# Mutations in a minibinder against a cytidyltransferase-like domain-containing protein

The starting design was a 66-residue minibinder that laid two helices against its target, a cytidyltransferase-like domain-containing protein. All structures and effects on binding described here were predicted by computation, and none was measured in a laboratory.

Target sequence: MLNVEEIGAYKSDKILTLPNAKELITKLKSQNKKVGLCHGGFDLLHAGHVKHFESSKKMCDVLFVSLTSDKFIAMRKGSGRPIYPEKLRAYMVASIESVDYAVISDFNTGIEVIKLLKPSFYIKGPDYFNKDDAEINDEKDAINSVGGEIKYTDDPKLTTTGVIDYIKSNL

Starting design: SKDEKEFLRQAYTAYDYLIDLVDKKIAGEEVKTLELPVDQEKAKEMTREFVEVNGLDVELVFVPPQ

This is the structural model for those sequences.
């Protein structure tokens, strides 16, 4: 993980704690607003992420993005990941115009953040549409259990792994 | 590994209690103490970090599982 000097300079009023995000979502839903949630690591942010958030915002009134903490990314991805610390990743996501709020999730998976925040829509990229995998199925069950609905974007694929592989092979 | 599986098992138990705690605090309930049936040290540490990071003012009491 990169050492970031003066990480406290990377602040945004769009970055909430989990309790504050929950409180705001509860208020928005009581006002009949549709709240979307995207979840992921969003390490080494790229144009594919930006496009995904733009498409996701079109599906809802207010878009929240939850980011996996450094601890859980490192546990799932191993040494060298995340590249960026969570505060920087949250700052970069919060800087995207289509993202209304960002929150750092201190949970292992999207299931727990869905159960806590109770969004109207849980929005995934196209790679998950036909995927029969235990993790995505458990996320579908979680969003349905809180009265929400899973949605899918259909944007072109660009991945962090693809960017890293290009760098290793060409630079 | 068995240790990683046990951590995740107790972490999911703790998450249910933590989610309920957040809901209660947002509803305006005063919760001074939270008892959790968690005895694995990694799961206790995860719970303490969650409370600290999210600014939850509560005393944690870890009790043996069932």
């Amino acid at each position: 993980m990169l050492n970031v000097e003066e990480i406290g300079a990377y602040k945004s009023d769009k970055i909430l704690t989990l309790p504050n995000a929950k409180e705001l979502i509860t208020k928005l839903k009581s006002q009949n607003k549709k709240v979307g949630l995207c979840h992921g690591g969003f390490d080494l942010l790229h144009a594919g992420h930006v496009k995904h958030f733009e498409s996701s915002k079109k599906m809802c009134d207010v878009l929240f993005v939850s980011l996996t903490s450094d601890k859980f990314i490192a546990m799932r991805k191993g040494s060298g990941r995340p590249i960026y610390p969570e505060k920087l990743r949250a700052y970069m996501v919060a800087s995207i115009e289509s993202v209304d709020y960002a929150v750092i999730s201190d949970f292992n998976t999207g299931i727990e953040v869905i159960k806590l925040l109770k969004p109207s829509f849980y929005i995934k990229g196209p790679d998950y549409f036909n995927k029969d995998d235990a993790e995505i199925n458990d996320e579908k069950d979680a969003i349905n259990s809180v009265g929400g609905e899973i949605k899918y974007t259909d944007d072109p694929k660009l991945t962090t792994t693809g960017v890293i592989d290009y760098i290793k092979s060409n630079l | 590994s068995k240790d990683e599986k046990e951590f995740l098992r107790q972490a999911y138990t703790a998450y249910d209690y933590l989610i309920d705690l957040v809901d209660k605090k947002i509803a305006g309930e005063e919760v001074k103490t939270l008892e959790l049936p968690v005895d694995q040290e990694k799961a206790k540490e995860m719970t303490r970090e969650f409370v600290e990071v999210n600014g939850l003012d509560v005393e944690l009491v870890f009790v043996p599982p069932q």

On the binder's first helix, Phe7 rested on target Met75, while Tyr15 lay against target Phe107 and Glu112. Ile19, Val22 and Ile26 together covered target Leu116 and the helical stretch around Pro19. On the second helix, Phe50 packed against target Leu18, Asp106 and Phe107, Glu49 paired with target Lys71, and Asn54 hydrogen-bonded to the backbone of target Leu18. Each variant was compared with its parent, the best design up to that point.

1. By the model's reckoning, the p.Val22Ile variant was a stronger binder than the parent. Both side chains reached from the first helix to target Pro19 and Leu116, so isoleucine's extra carbon probably filled the same hydrophobic patch more completely. The mutation was carried forward.

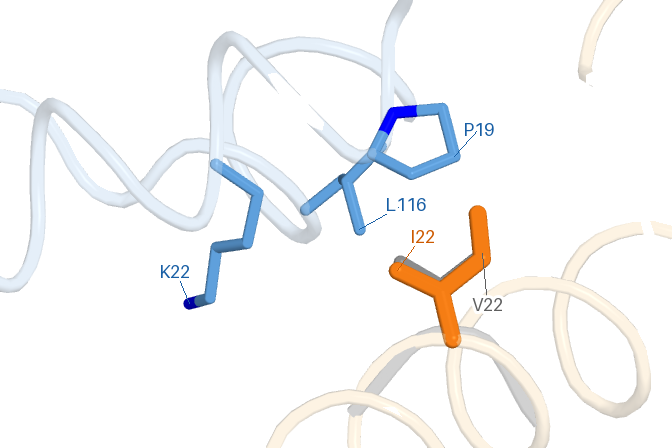
The p.Val22Ile mutation, with the old side chain in gray, the new in orange, and target Pro19, Lys22 and Leu116 in blue. In every panel, a dashed line is a polar contact in that particular model; some don't hold up in repeat predictions, and the text doesn't count them.

2. Consider p.Tyr15Ile with p.Asp23Glu, both in the first helix. Relative to the parent, predicted affinity was lowered. Ile15 still touched target Phe107 and Glu112 but lacked tyrosine's hydrogen bond to the Asn108 backbone. The salt bridge from position 23 moved from target Lys22 to Lys118, and binder Glu49 came near the like charge of target Asp106. Any of these changes may have contributed, and neither mutation was kept.

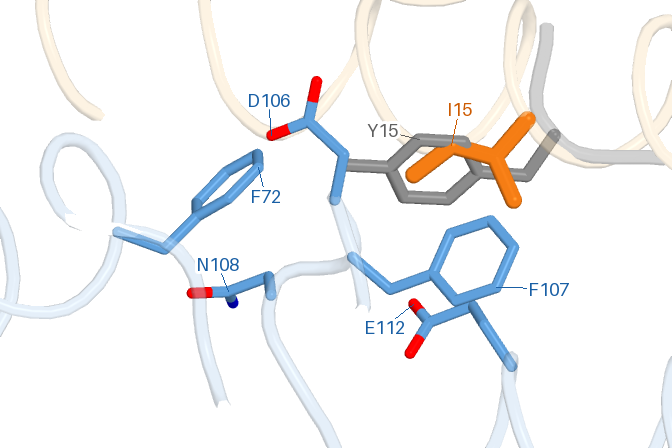
The p.Tyr15Ile mutation beside target Phe107, Asn108 and Glu112.

3. For p.Tyr15Arg with p.Phe50Arg, the predicted consequence for complex formation was a large loss. The parent's two rings, one from each helix, had both packed against target Phe107, whereas the variant could not be placed reliably. Flexible, charged side chains were presumably poor substitutes on this partly hydrophobic surface.

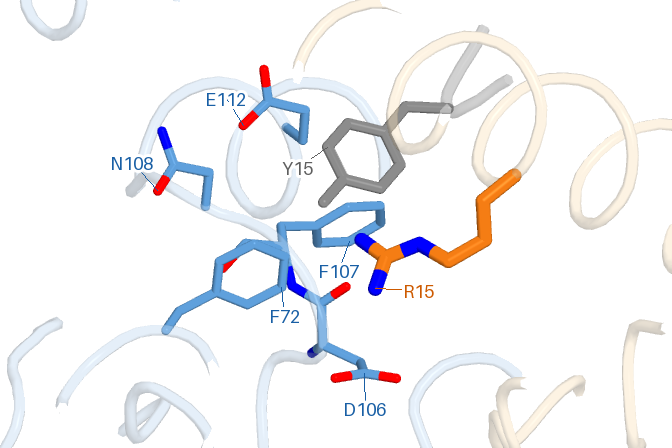
The p.Tyr15Arg mutation, overlaid on the parent's pose, near target Phe107, Asn108 and Glu112.

4. Once p.Tyr15Lys and p.Phe50Tyr were introduced, binding was expected to fall far below the parent's. No dependable arrangement of the complex emerged. Lysine removed the ring that had lain on target Phe107 and Glu112, while tyrosine added a hydroxyl to the ring beside target Leu18. This variant alone could not separate their effects.

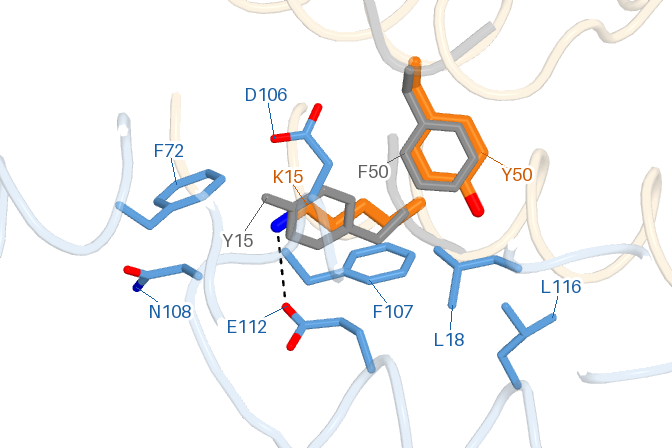
The p.Tyr15Lys and p.Phe50Tyr mutations among target Leu18, Asp106, Phe107 and Glu112.

5. The model rated the variant combining p.Leu8Phe and p.Phe50Arg a much weaker binder than the parent. In the first helix, Leu8 had only grazed target Met75 and Asn108, whereas Phe50 had been well seated. That made arginine the likelier cause, although the variant's position was too uncertain for new contacts to be read.

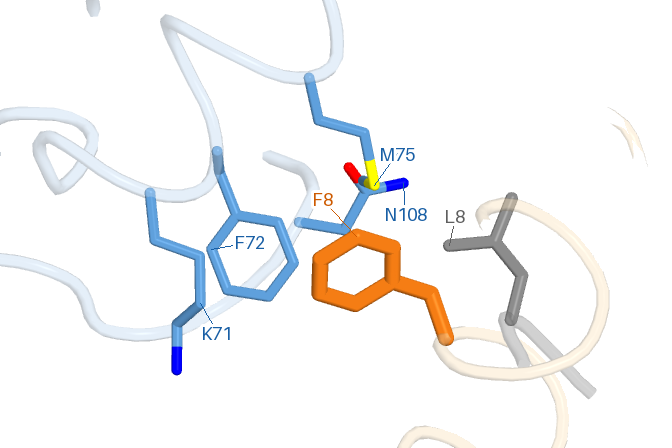
The p.Leu8Phe mutation, overlaid on the parent's pose, near target Phe72, Met75 and Asn108.

6. Consider p.Phe50Ile. Computed affinity was sharply lowered relative to the parent, and the binder no longer had a well-defined place on the target. Hydrophobicity alone thus seemed insufficient: a shorter, branched side chain probably could not reproduce the flat ring's fit against target Leu18, Asp106 and Phe107.

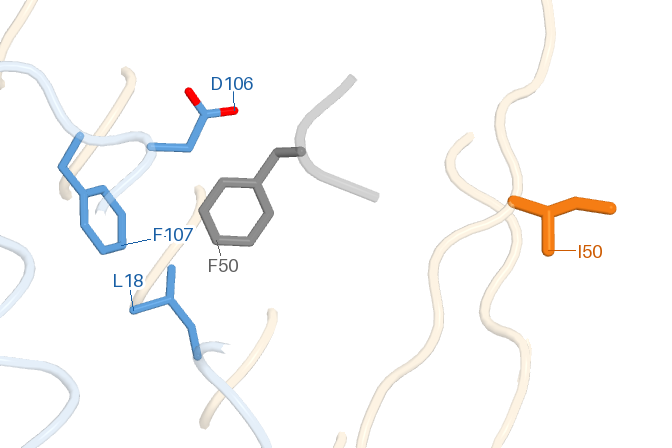
The p.Phe50Ile mutation, overlaid on the parent's pose, with target Leu18, Asp106 and Phe107.

7. The p.Leu8Tyr mutation made no appreciable difference to predicted complex formation. Tyrosine packed against target Met75, which leucine had merely brushed, but binder Tyr15 lost its hydrogen bond to the backbone of target Asn108. The two effects may have cancelled, and the parent was retained.

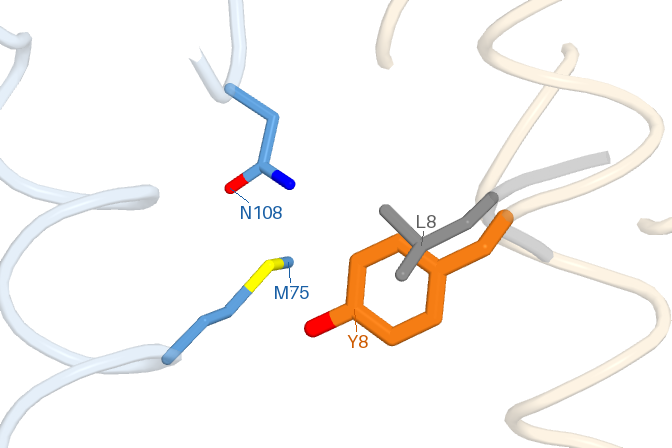
The p.Leu8Tyr mutation beside target Met75 and Asn108.

8. With p.Phe50Arg alone, binding was expected to decrease greatly relative to the parent. The ring's packing on target Leu18, Asp106 and Phe107 gave way to an uncertain placement. This mutation was therefore damaging enough to account for variants 3 and 5, though that did not show their other mutations to be harmless.

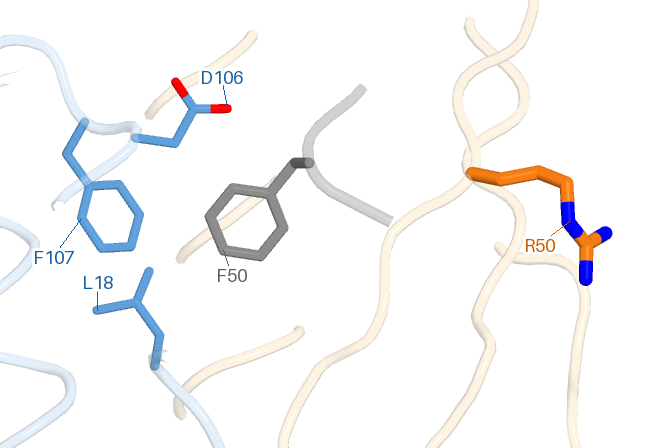
The p.Phe50Arg mutation, overlaid on the parent's pose, with target Leu18, Asp106 and Phe107.

9. By the model's reckoning, p.Glu49Val with p.Leu56Asp gave a far weaker binder than the parent. No trustworthy complex was obtained. Valine removed the second-helix charge that had paired with target Lys71, and aspartate put a charge at a loop position bordering the nonpolar target Pro19. Either could have been costly.

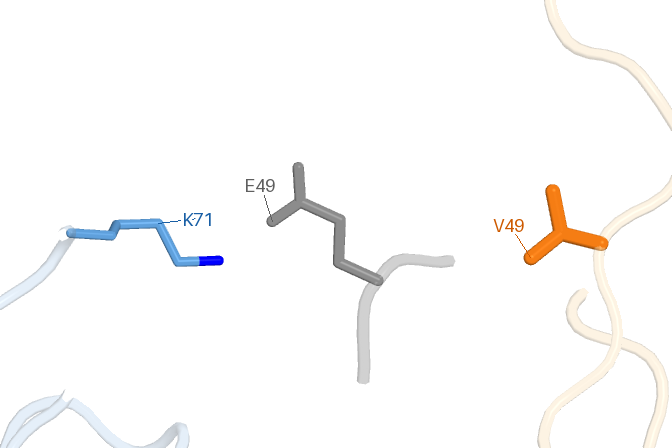
The p.Glu49Val mutation, overlaid on the parent's pose, near target Lys71.

10. Consider p.Leu8Phe with p.Ile26Val, toward opposite ends of the first helix. Predicted affinity was raised, and this variant became the parent. Phe8 settled against target Met75, which leucine had scarcely reached, while Val26 kept isoleucine's contacts with target Lys22 and Glu23. Binder Tyr12 also gained packing on target Asn108, as did binder Ile22 on target Lys22, suggesting a closer fit along the helix.

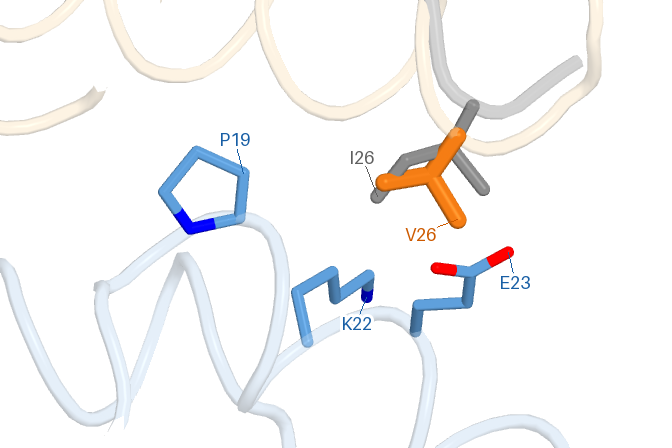
The p.Ile26Val mutation beside target Pro19, Lys22 and Glu23.

11. For p.Leu56Val, the modelled consequence for complex formation was a large loss. The loop leucine had by now come to rest on target Pro19, and with valine the binder could not be positioned with confidence. The shorter side chain may have failed to reach the proline, or its branching may have disturbed the loop.

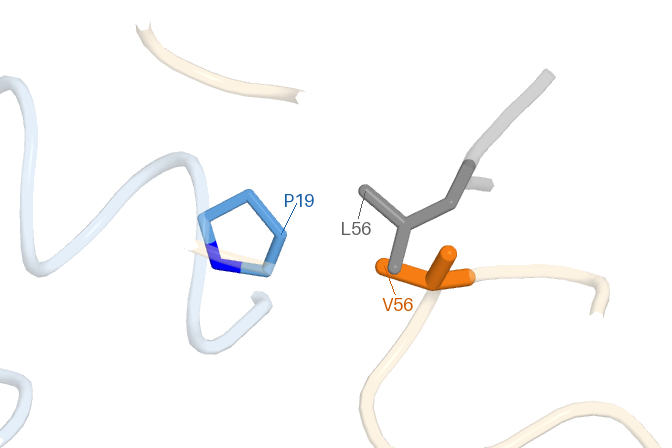
The p.Leu56Val mutation beside target Pro19.

12. Once p.Phe8Leu was introduced, binding was expected to stay about level with the parent's. Packing on target Met75 reverted to glancing contact with Met75 and Asn108. The gain in variant 10 therefore seemed to rest mainly on Val26, although that residue's unchanged contacts did not explain why. The parent kept Phe8.

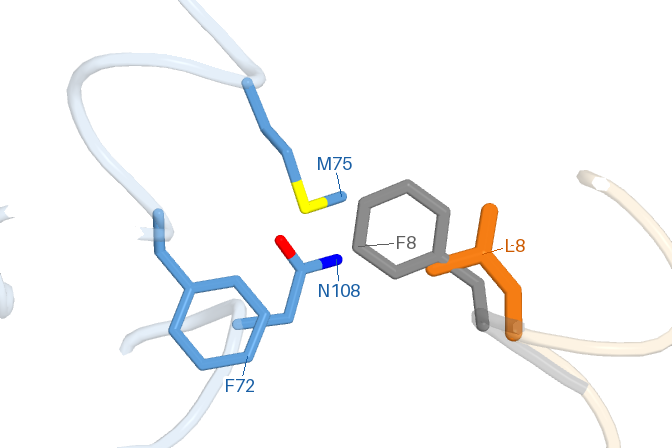
The p.Phe8Leu mutation near target Phe72, Met75 and Asn108.

13. The model judged the p.Val53Lys variant a stronger binder than the parent. In the second helix, valine had hardly touched target Thr17, whereas lysine formed salt bridges with target Glu86 and Asp106 and packed against the latter. A long, positive side chain apparently suited this acidic patch, and Lys53 was carried forward.

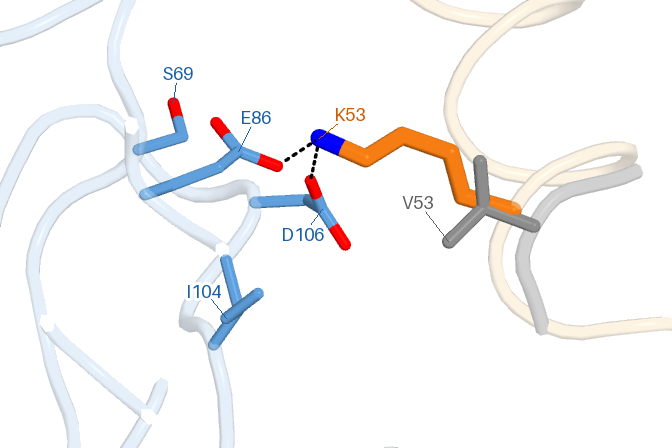
The p.Val53Lys mutation among target Ser69, Glu86, Ile104 and Asp106.

14. Consider p.Tyr12Asn with p.Phe50Asn. Relative to the parent, predicted affinity was lowered. Tyr12 had hydrogen-bonded to target Asn108 and packed against it and Glu112, but Asn12 only skimmed Glu112. Asn50 exchanged the ring's packing for a hydrogen bond to the backbone of target Asp106. Binder Ile19 and Leu56 also lost their packing on target Phe107 and Pro19, respectively. The new bond seemingly could not repay these losses.

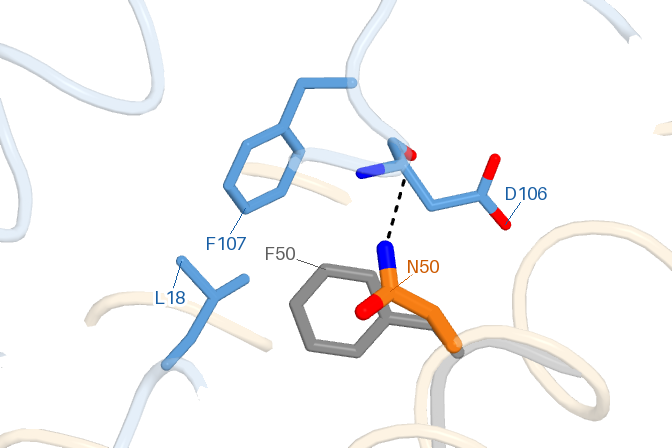
The p.Phe50Asn mutation beside target Leu18, Asp106 and Phe107.

15. The p.Phe50Tyr mutation brought a large loss in predicted complex formation. Tyrosine packed against target Leu18, Asp106 and Phe107 just as phenylalanine had, so the contacts did not explain the result. The added hydroxyl may have been crowded, or shielded from water without a bonding partner.

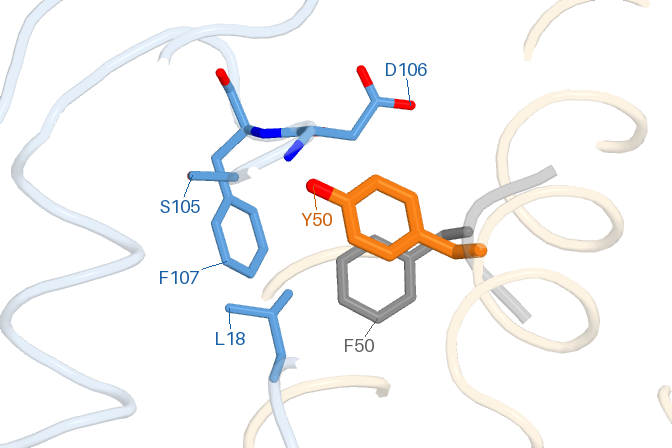
The p.Phe50Tyr mutation among target Leu18, Ser105, Asp106 and Phe107.

16. With p.Phe50Gln and p.Lys53Arg in place, binding was expected to drop far below the parent's. Arginine preserved the salt bridges to target Glu86 and Asp106. Glutamine hydrogen-bonded to the backbone of target Asp106 but gave up Leu18 and Phe107, and binder Leu56 no longer packed on target Pro19. The missing ring was the likelier cause, though neither mutation was tested alone.

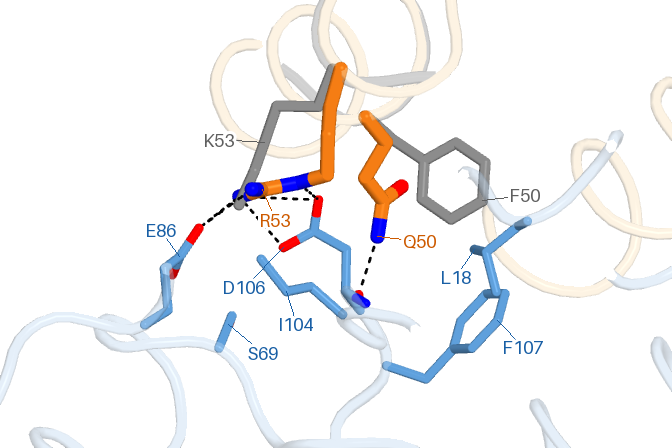
The p.Phe50Gln and p.Lys53Arg mutations near target Leu18, Glu86, Asp106 and Phe107.

17. By the model's reckoning, p.Tyr12Lys with p.Met46Tyr gave a stronger binder than the parent, and both were kept. In the second helix, Met46 had only brushed target Lys71 and Phe72. Tyr46 packed against both and against target Asp106, whose backbone it hydrogen-bonded. Lys12 gave up tyrosine's hold on target Asn108 and Glu112 and found no lasting partner. Meanwhile, binder Phe7 and Phe8 gained packing on target Phe72, and Tyr15 on target Asn108. The contacts pointed toward Tyr46, but no variant isolated its contribution.

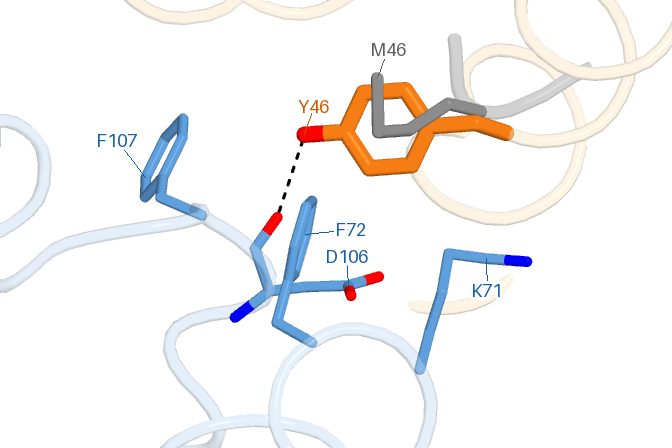
The p.Met46Tyr mutation among target Lys71, Phe72, Asp106 and Phe107.

18. Consider p.Phe7Met, early in the first helix. Computed affinity was lowered relative to the parent. Phenylalanine had covered target Lys71, Phe72 and Met75, whereas methionine made no persistent contact. Binder Phe8 lost target Phe72 and Asn108, and binder Tyr15 lost its hydrogen bond to the target backbone, suggesting that the ring had steadied its neighbors. A new salt bridge from binder Asp23 to target Lys118 evidently did not compensate.

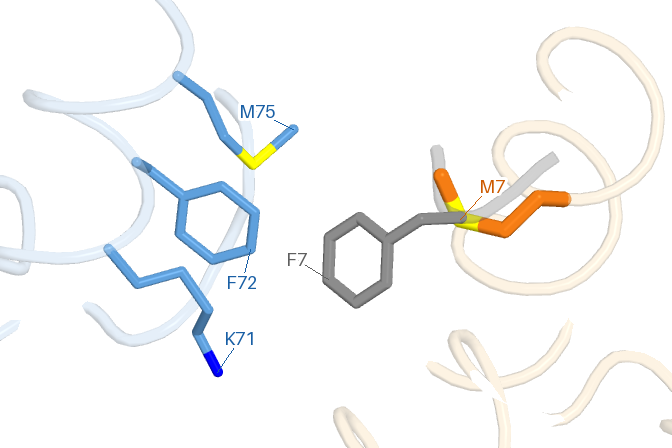
The p.Phe7Met mutation beside target Lys71, Phe72 and Met75.

19. Once p.Asp23Ser was introduced, binding was expected to remain roughly level with the parent's. Serine gave up the salt bridge to target Lys22 and made only faint contact with it and target Leu116. The ion pair probably contributed little, as is common where water competes for the charges. Asp23 was retained.

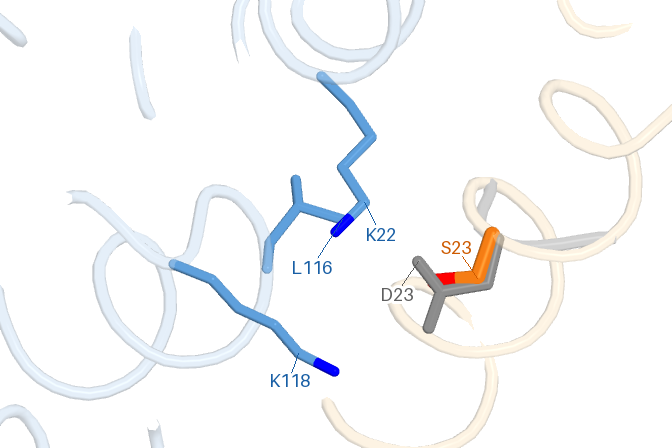
The p.Asp23Ser mutation near target Lys22, Leu116 and Lys118.

The best design overall was variant 17, which carried p.Leu8Phe, p.Tyr12Lys, p.Val22Ile, p.Ile26Val, p.Met46Tyr and p.Val53Lys. It was predicted to bind far better than the starting design, with a confidently modelled interface.

Final design: SKDEKEFFRQAKTAYDYLIDLIDKKVAGEEVKTLELPVDQEKAKEYTREFVEKNGLDVELVFVPPQ

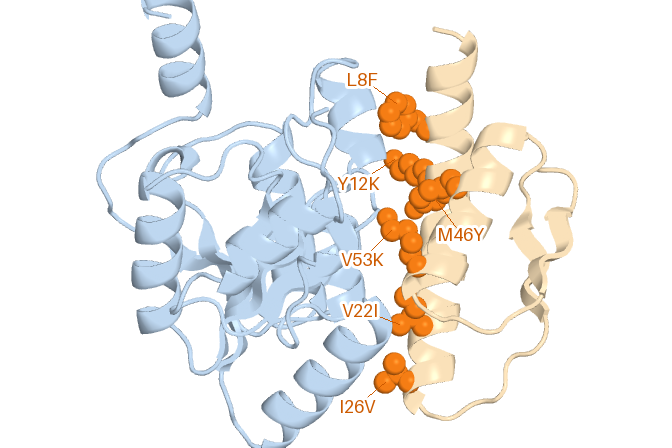
The final complex, with the target in pale blue, the binder in pale orange, and side chains that differ from the start as orange spheres.

Against this target, the predictions favored a binder with aromatic rings gathered around the target's Asp106–Asn108 loop and its Lys71–Met75 helical patch. Phenylalanine at binder position 50 was the clearest requirement, since every variant that replaced it fared worse, even with tyrosine. Phe7 was preferred to methionine. Tyr15 and Tyr46 combined packing with hydrogen bonds to the target backbone, although their support came only from paired mutations.

Around target Pro19, the predictions favored aliphatic side chains of particular sizes: binder Ile22, Leu56 and probably Val26. They also favored lysine at position 53, facing target Glu86 and Asp106. Binder Ile19, Glu49 and Asn54 remained in the interface but were not tested individually, while positions 8, 12 and 23 tolerated some change. The changes to avoid were replacing Phe50, shortening Leu56, and removing the ring at position 7 or, less certainly, at position 15.